The target is a phospholipase from unclassified Rhodospirillaceae.

Target sequence: MLSGPQIPPQSGNAKQLVVFIHGYGADGNDLIGLAPYFAALLPDALFISPHGWERCEMGMGRQWFSLGGWQPGLDWPAKAWDEILSCGKMLNGWLDATLAENNIAPENLALIGFSQGTMMSLHVGLRRVVPPAAILGYSGALMGQSVLSEEIISRPPVLLVHGEQDPIVSFSEMASAEKKLKELNVPVQTYARPGLPHGIDDEGIARGAQFLAAAFGAT

Starting nanobody binder, numbered sequentially: EVQLVESGGGVVQPGGSLRLSCAASGSTSDIAIMAWYRQAPGKQRELVALIYNGIVLRSADSVKGRFTISRVNAKDTVYLQMNSLRPEDTALYYCYMQPLRVLNPRDYWGQGTLVTVSS

Predicted starting complex, target first:
């Protein structure tokens, strides 16, 4: 099972689970430091940031799936898709176990992804039997759009935040994801960040925190 | 603070080759995003090729098969090998780097090195 850092709820009573899913080449320590910004609006949230299940094939850090065959704007190679499917099954099982261990109902889950982690958060969150309260995706893409109409199970609210100057994951991926999600009746919002390369700025965090607080208040 | 210094530009005949180099001060890791961009006269700056963690993530269609980006991790240097050069490759070539940092990232640009392809 996955391990990683966590931050207990400020209130001492865990009513929601918020899971950070980091990007390629990082680990669970990368995003957990963002938890205090979200916790200010979510005093009952337990934050967990699991380490990616694989070591990167090159360099340092962890990954959810290999980037060896990745190309922006194209459908993934068959091998990469198989890895996304396998990782998605493992993440889904880990989420179920983690929710049960903490006595948190599955509708009180939110996923926060960055880059590759957004790709996995969208993949898993849209295929959960009980929809999470929200998916917050930073600097990512919607993978497997050609099969999503056949595979989608749930339609949680989604917020996508993306830097206009992102050289890694093209800014156009946000519009592409939005279009597909709207076609499938997923409530989706987007928030473009002028001047931002691959990363998250203060405005993106503030908007994300407001989005999660609203989503948990609606549930 | 990161500083990027490009070299290797010059004048070359069509069909020729050049190798651009970019030395990055303050970079000690293969976790930085590094790229080459170019700007032809009167045109917008465009991405040529991008490398991250030893993996080439992007290469512009117009240069695919002719230009190769590479990085020597121990030397904090990124290269652009340019083969089969064409007049339309004439541009100011910029080195780009973004240290991997999620919160409030910064990016860095070199001053550029001029490549002229003419007979």
């Amino acid at each position: 099972m996955l391990s990683g850092p966590q931050i207990p709820p400020q209130s001492g009573n865990a009513k929601q689970l918020v899971v950070f899913i980091h990007g390629y080449g990082a680990d669970g320590n990368d995003l957990i430091g963002l938890a205090p910004y979200f916790a200010a609006l979510l005093p009952d949230a337990l934050f967990i940031s699991p380490h990616g299940w694989e070591r990167c094939e090159m360099g340092m850090g962890r990954q959810w799936f290999s980037l060896g065959g990745w190309q922006p704007g194209l459908d993934w190679p068959a091998k990469a898709w198989d890895e996304i499917l396998s990782c998605g099954k493992m993440l889904n099982g880990w989420l179920d176990a983690t929710l049960a261990e903490n006595n948190i109902a599955p509708e009180n889950l939110a996923l926060i992804g960055f880059s590759q982690g957004t790709m996995m958060s969208l993949h898993v969150g849209l295929r959960r039997v009980v929809p999470p309260a929200a998916i917050l995706g930073y600097s990512g893409a919607l993978m497997g759009q050609s099969v999503l109409s056949e595979e989608i199970i749930s339609r949680p609210p989604v917020l996508l935040v993306h830097g206009e100057q992102d050289p890694i994951v093209s800014f156009s991926e946000m519009a592409s994801a939005e279009k597909k999600l709207k076609e499938l009746n997923v409530p989706v919002q987007t928030y473009a960040r002028p001047g931002l390369p691959h990363g998250i700025d203060d405005e993106g965090i503030a908007r994300g925190a407001q989005f999660l607080a609203a989503a948990f208040g609606a549930t | 603070e990161v500083q990027l210094v490009e070299s290797g530009g010059g004048v070359v005949q069509p069909g020729g080759s050049l190798r651009l180099s970019c030395a990055a001060s303050g970079s000690t890791s293969d976790i930085a995003i590094m790229a080459w961009y170019r700007q032809a006269p009167g045109k917008q700056r465009e991405l040529v090729a991008l490398i991250y963690n030893g993996i080439v993530l992007r290469s512009a269609d117009s240069v695919k098969g002719r230009f190769t980006i590479s990085r020597v991790n121990a030397k904090d240097t990124v290269y652009l090998q340019m083969n089969s050069l064409r007049p339309e490759d004439t541009a100011l070539y910029y080195c780009y780097m973004q240290p991997l940092r999620v919160l409030n990232p910064r990016d860095y640009w070199g001053q550029g090195t001029l490549v002229t392809v003419s007979s």

All structures and binding effects here are computed, not measured.

Problem: In the binder's CDR3, Val102 contacts target Leu31, Phe114 and Ile200, while Leu103 contacts target Leu34, Tyr37 and Ile205. What does V102G/L103Y do?

Solution: Predicted binding is greatly reduced, and the starting design remains the incumbent, the best so far. The mutant has no reliable placement. Glycine probably sacrifices hydrophobic packing and loosens the backbone that hydrogen-bonds to target Ile200, though tyrosine may contribute.

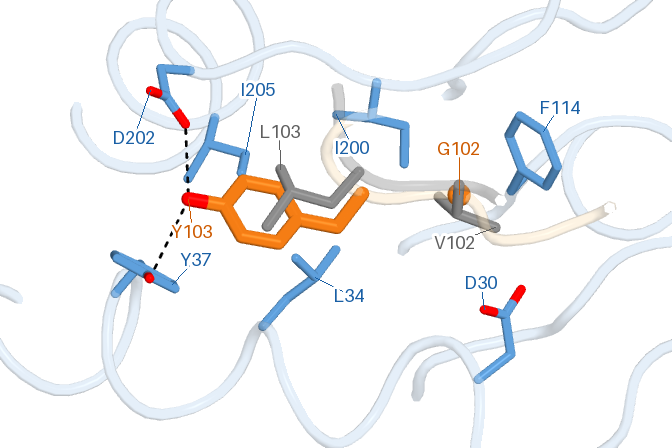
V102G/L103Y near target Tyr37, Phe114 and Ile200, with old side chains gray, new ones orange and target residues blue. Only one of the repeated predictions is pictured each time, with dashes for its possible hydrogen bonds; the text follows the consensus of the predictions, so the two can differ.

Problem: CDR2's Ile55 rests against target Tyr24, Met58 and Leu67, and CDR3's Asp107 grazes target Pro197. How does I55L/D107W fare?

Solution: Predicted binding is essentially unchanged, so neither is kept. Leucine meets target Met58, Leu67 and Gly68, and tryptophan covers Pro197. Contacts lost by binder Asn53 and Pro105 may offset any gain.

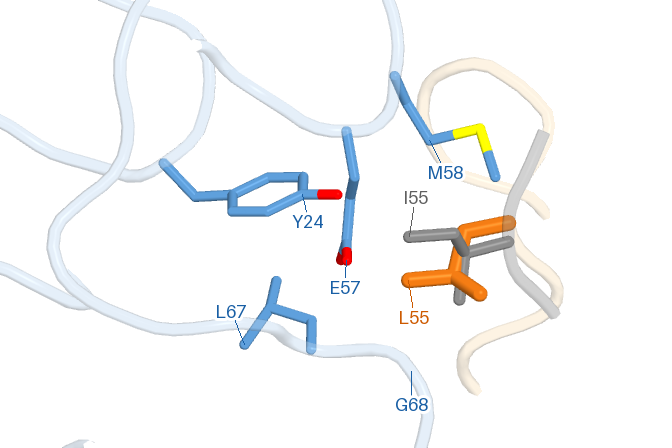
I55L beside target Tyr24, Met58, Leu67 and Gly68.

Problem: CDR2's Leu50 lies on target Pro167 and Ile168, and binder Val102 sits among hydrophobic side chains. What follows from L50D/V102D?

Solution: Predicted binding is sharply reduced. No dependable complex emerges, plausibly because burying carboxylates against nonpolar surfaces is costly.

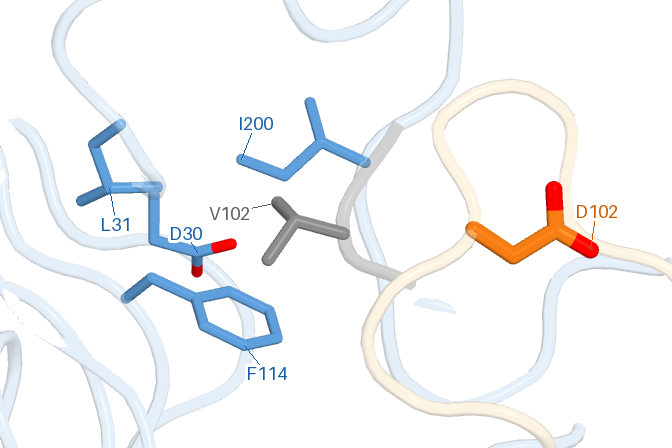
V102D overlaid on the incumbent's pose, near target Asp30, Leu31, Phe114 and Ile200.

Problem: Binder Asp107 only brushes target Pro197. What if D107R reverses its charge?

Solution: The incumbent stays, with predicted binding about unchanged. Arginine contacts target Pro197 and hydrogen-bonds to Gln165 and the Gly195 backbone. Binder Asn53 and Asn104 each lose a hydrogen bond, perhaps cancelling the benefit.

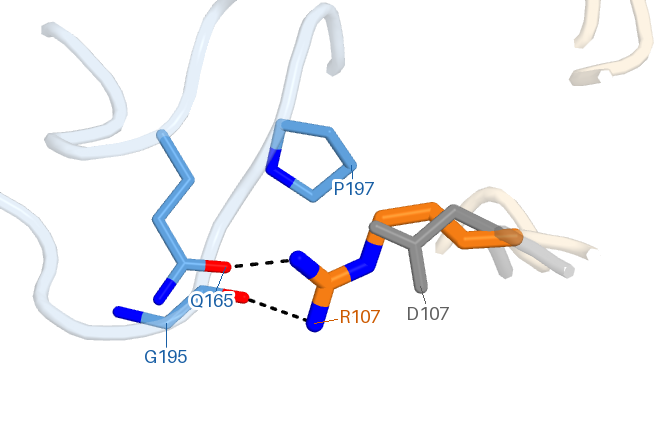
D107R with target Gln165, Gly195 and Pro197.

Problem: In CDR3, Gln98 hydrogen-bonds to target His198, and Asn104 to target Ile200 and Asp202. What happens when Q98Y/L103V/N104L/D107G replaces both, along with binder Leu103 and Asp107?

Solution: Predicted binding is greatly reduced, and the mutant cannot be placed with confidence. Losing polar side chains and reshaping the loop could both matter, but no substitution is isolated.

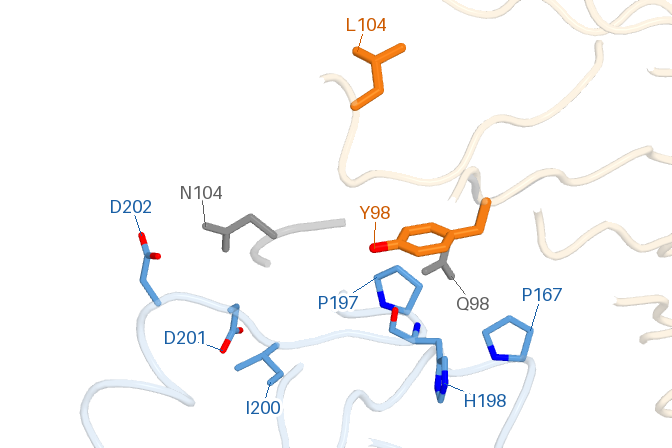
Q98Y/N104L overlaid on the incumbent's pose, near target His198, Ile200 and Asp202.

Problem: Binder Tyr52 hydrogen-bonds to the target's Tyr24 backbone, while binder Leu50, Ile55 and Leu103 supply hydrophobic contacts. What does L50N/Y52F/I55V/L103Y bring?

Solution: Predicted binding is much reduced. Asn50 bonds to the target's Pro167 backbone and Tyr103 to target Asp202, but Phe52 lacks the bonding hydroxyl and Val55 scarcely reaches the target. The new bonds apparently cannot repay those losses.

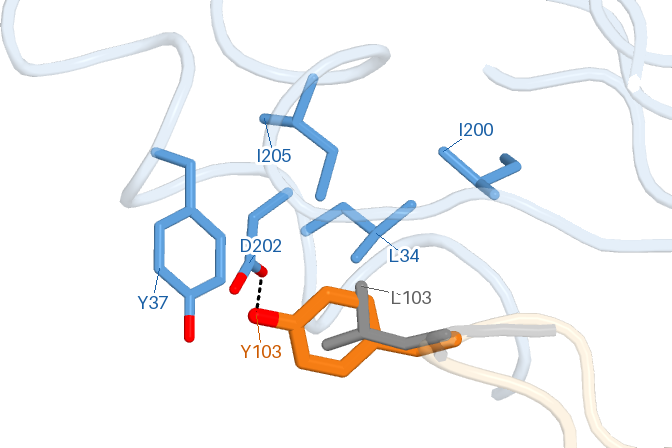
L103Y among target Leu34, Tyr37, Asp202 and Ile205.

Problem: CDR2's Arg58 leans on target Pro72, and CDR3's Leu100 skims target Tyr24. How does R58K/L100K compare?

Solution: Predicted binding is improved, making this mutant the incumbent. Lys58 hydrogen-bonds to the backbone of target Pro167 and Ile168, and Lys100 to that of target Gly25. Lysine suits exposed carbonyl oxygens, so either substitution could explain the gain. Binder Asn53 also takes over from Tyr52 in bonding to target Tyr24.

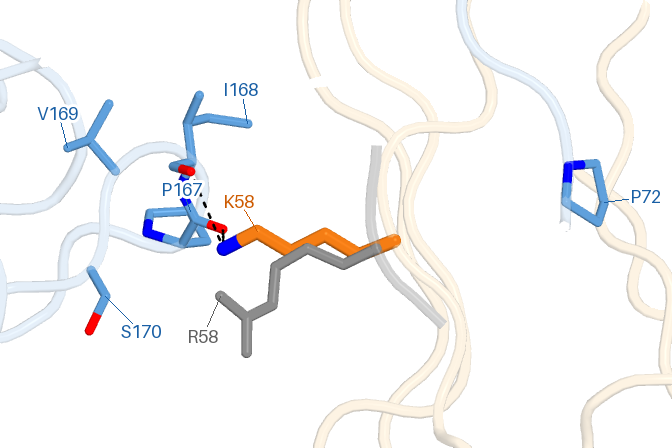
R58K with target Pro72, Pro167 and Ile168.

Problem: In CDR3, Tyr96 touches target Pro167, and Pro105 touches target Leu196, Pro197 and Gly199. Binder Val102 and Asn104 pair with the target's Ile200 backbone. What about Y96P/V102P/N104S/P105T?

Solution: Predicted binding is severely reduced, with no trustworthy pose. Proline cannot donate a backbone hydrogen bond and restricts loop shape, so the pairing may be disrupted.

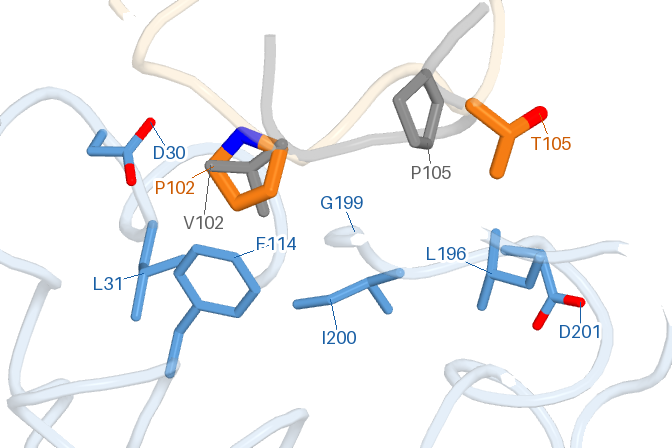
V102P/P105T near target Phe114, Leu196, Gly199 and Ile200.

Problem: Binder Leu50 and Tyr96 both contact target Pro167. What is the effect of L50F/Y96L?

Solution: Predicted binding is greatly reduced. Phe50 still meets target Pro167 and Ile168, but Leu96 makes no lasting contact and binder Lys58 loses both hydrogen bonds. The added ring may crowd this patch, or the missing tyrosine may leave it unsupported.

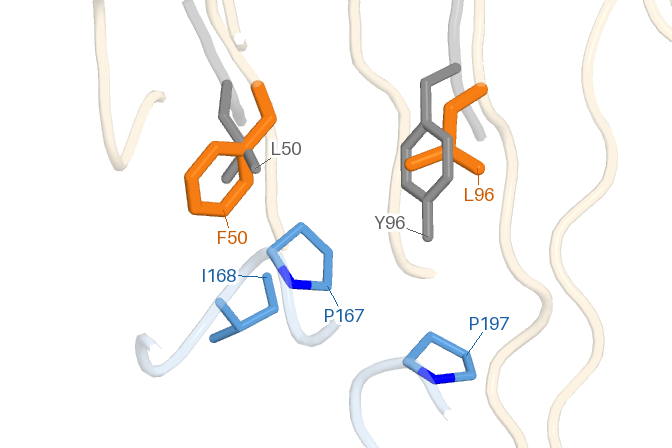
L50F/Y96L beside target Pro167 and Ile168.

Problem: Binder Gln98 lies against target Pro197 and bonds to the His198 backbone. Does Q98E matter?

Solution: This substitution alone leaves predicted binding greatly reduced. Glutamate keeps both contacts, and only binder Lys58's packing against target Ile168 disappears, so contacts explain little. Partly burying a negative charge may be the cost.

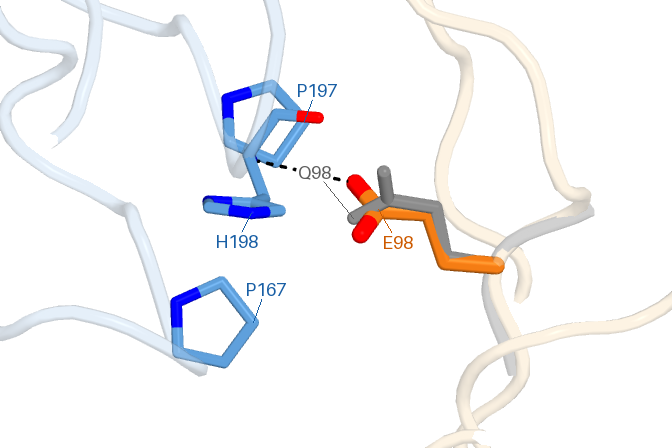
Q98E beside target Pro197 and His198.

Problem: The incumbent's Ile55 touches target Tyr24 and Met58. What does I55L do alone?

Solution: Predicted binding is improved, and the substitution is carried forward. Leucine's different branching seems to fit target Met58, Leu67 and Gly68, while binder Tyr52 gains contact with target His198. Earlier, D107W or the different background may have masked this benefit.

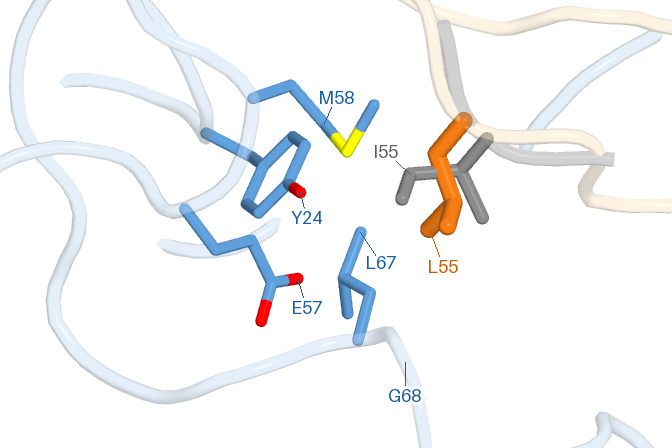
I55L among target Met58, Leu67 and Gly68.

Problem: CDR2's Asn53 touches target Tyr24 and bonds to its backbone. How does N53F fare?

Solution: With predicted binding effectively unchanged, the incumbent stands. The ring lies against target Tyr24 and Gly25, apparently trading a hydrogen bond for packing of similar worth.

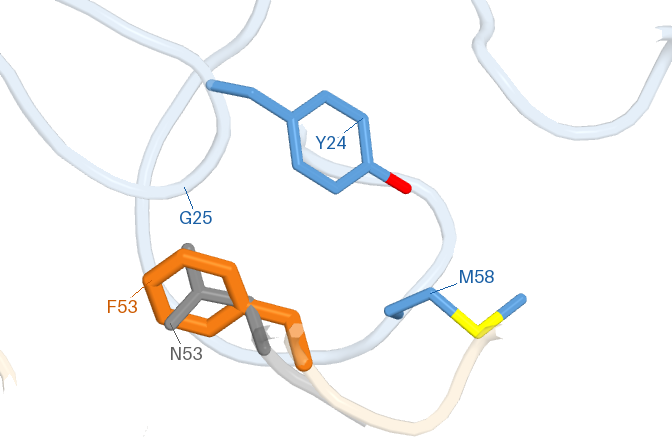
N53F near target Tyr24 and Gly25.

Problem: Binder Leu50, Tyr52 and Leu55 cover a target surface including Tyr24, Leu67 and Ile168, while binder Gly54 grazes target Met58. What results from L50Q/Y52F/G54A/L55V?

Solution: Predicted binding is strongly reduced. Gln50 bonds to the target's Pro167 backbone, but Phe52 retains only target Tyr24, and Val55 loses target Leu67 and Gly68. Thinner packing across CDR2 is a likely cause.

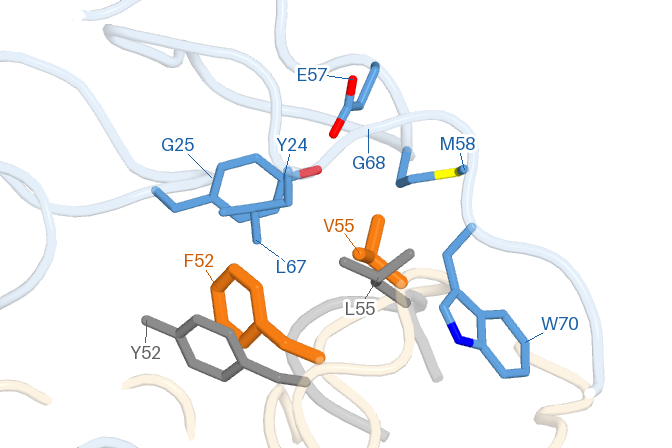
Y52F/L55V with target Tyr24, Met58 and Leu67.

Problem: Binder Leu50 covers target Pro167 and Ile168, whereas CDR3's Arg101 hardly reaches target His198. What does L50T/R101A change?

Solution: Predicted binding is reduced. Ala101 remains peripheral. Thr50 bonds to the target's Pro167 backbone but leaves Ile168, and binder Lys58 loses its hold on both. A small polar residue seems a poor replacement for leucine, although R101A may contribute.

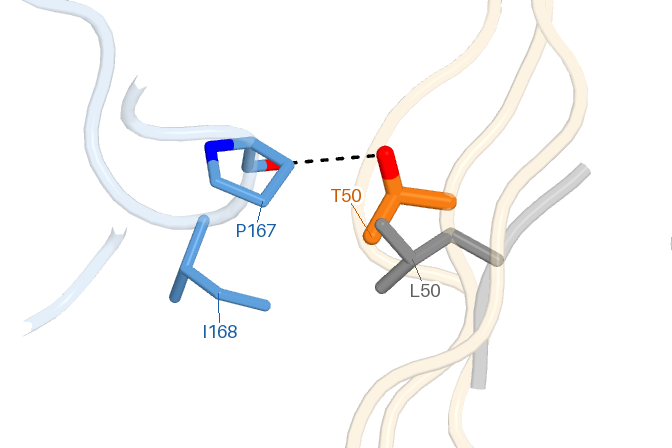
L50T beside target Pro167 and Ile168.

Problem: CDR3's Arg106 has no stable target contact, and Asp107 now rests on target Pro197. What comes of R106K/D107E?

Solution: Predicted binding is practically unchanged, and the mutant is set aside. Lys106 stays free of the target and Glu107 keeps the proline contact, so preserved charges and contacts probably explain the tie.

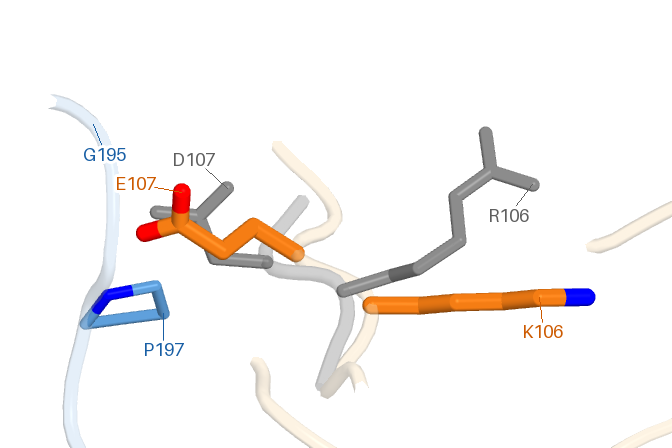
R106K/D107E near target Gly195 and Pro197.

Problem: Binder Leu55 contacts target Met58, Leu67 and Gly68, while binder Leu57, Lys58 and Tyr96 gather around target Pro167 and Ile168. How does L55E/L57M/K58R/Y96K perform?

Solution: Predicted binding is heavily reduced. Glu55 approaches target Glu57, suggesting repulsion. Binder Met57 and Lys96 make only glancing contacts, and Arg58 keeps just the bond to target Pro167.

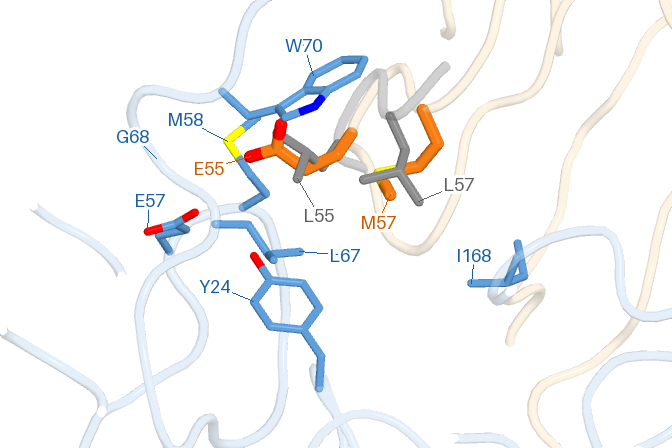
L55E/L57M near target Glu57, Trp70 and Ile168.

Problem: Binder Asn53 hydrogen-bonds to the target's Tyr24 backbone. What does N53D do?

Solution: Predicted binding is reduced. Aspartate leaves target Tyr24 and merely brushes Met58. It probably fares worse because it offers neither asparagine's hydrogen-bond donor nor phenylalanine's packing surface.

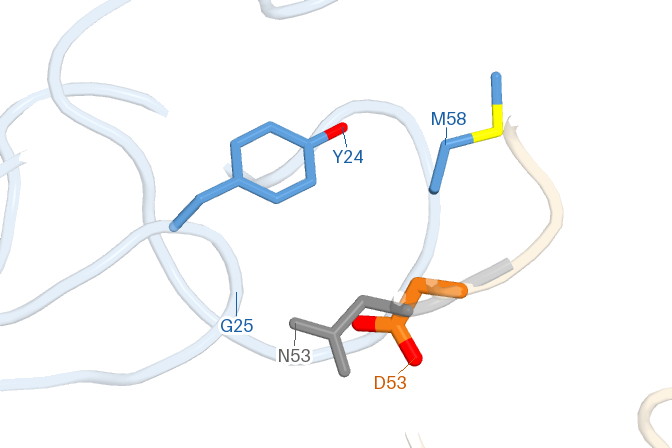
N53D with target Tyr24, Gly25 and Met58.

Problem: CDR1's Met34 and CDR3's Pro99 lack persistent target contacts, while binder Asn53 and Asp107 touch target Tyr24 and Pro197, respectively. What does M34D/N53F/P99G/D107E yield?

Solution: Predicted binding is improved, and this mutant becomes the incumbent. Phe53 meets target Tyr24 and Gly25, Glu107 keeps target Pro197, and binder Tyr52 gains a hydrogen bond to target His198, though some CDR3 contacts vanish. N53F and D107E were in neutral mutants earlier, so Asp34 or Gly99, still off the interface, may act through loop shape. The contacts cannot settle the credit.

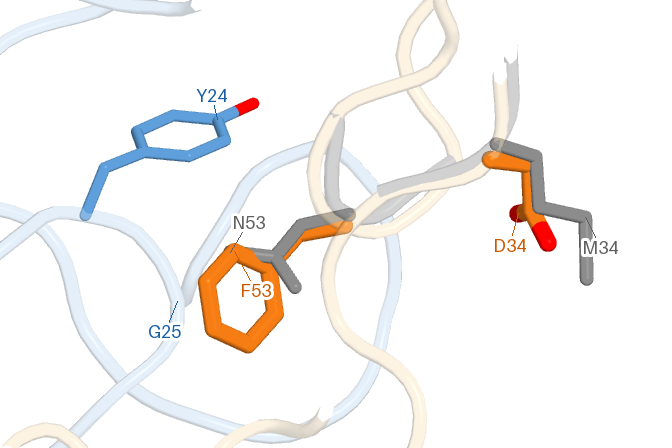
M34D/N53F, with target Tyr24 and Gly25.

The best design overall carries M34D/N53F/I55L/R58K/P99G/L100K/D107E. Its interface is confidently modelled, and predicted binding is greatly improved over the start.

Final sequence: EVQLVESGGGVVQPGGSLRLSCAASGSTSDIAIDAWYRQAPGKQRELVALIYFGLVLKSADSVKGRFTISRVNAKDTVYLQMNSLRPEDTALYYCYMQGKRVLNPREYWGQGTLVTVSS

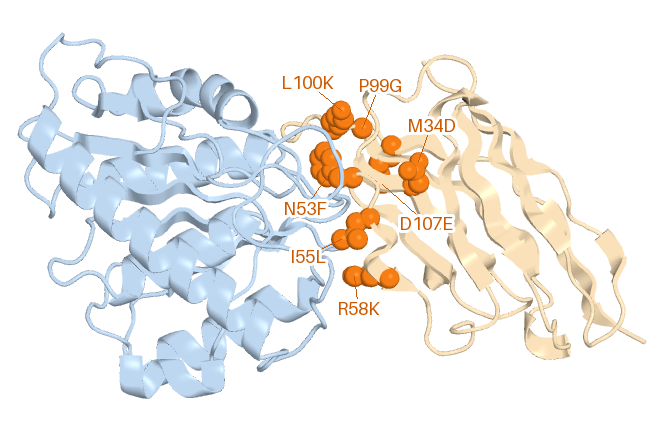
The final complex, with the target pale blue, the binder pale orange and substituted side chains as orange spheres.

The predictions favor a binder that grips with both CDR2 and CDR3. In CDR3, hydrophobic Val102 and Leu103 cover target Leu31, Leu34, Tyr37 and Phe114, while the backbones of binder residues 102 and 104 pair with target Ile200. Neutral glutamine suits position 98, and position 107 tolerates varied side chains.

In CDR2, they favor leucines at 50 and 55, tyrosine at 52, asparagine or phenylalanine at 53, and a lysine at 58 that reaches the target's backbone, a gain seen together with Lys100. They disfavor acidic residues at binder positions 53 and 98. Combined substitutions also argue, less directly, against polar or bulky residues at 50, valine or glutamate at 55, and glycine, proline or aspartate at 102.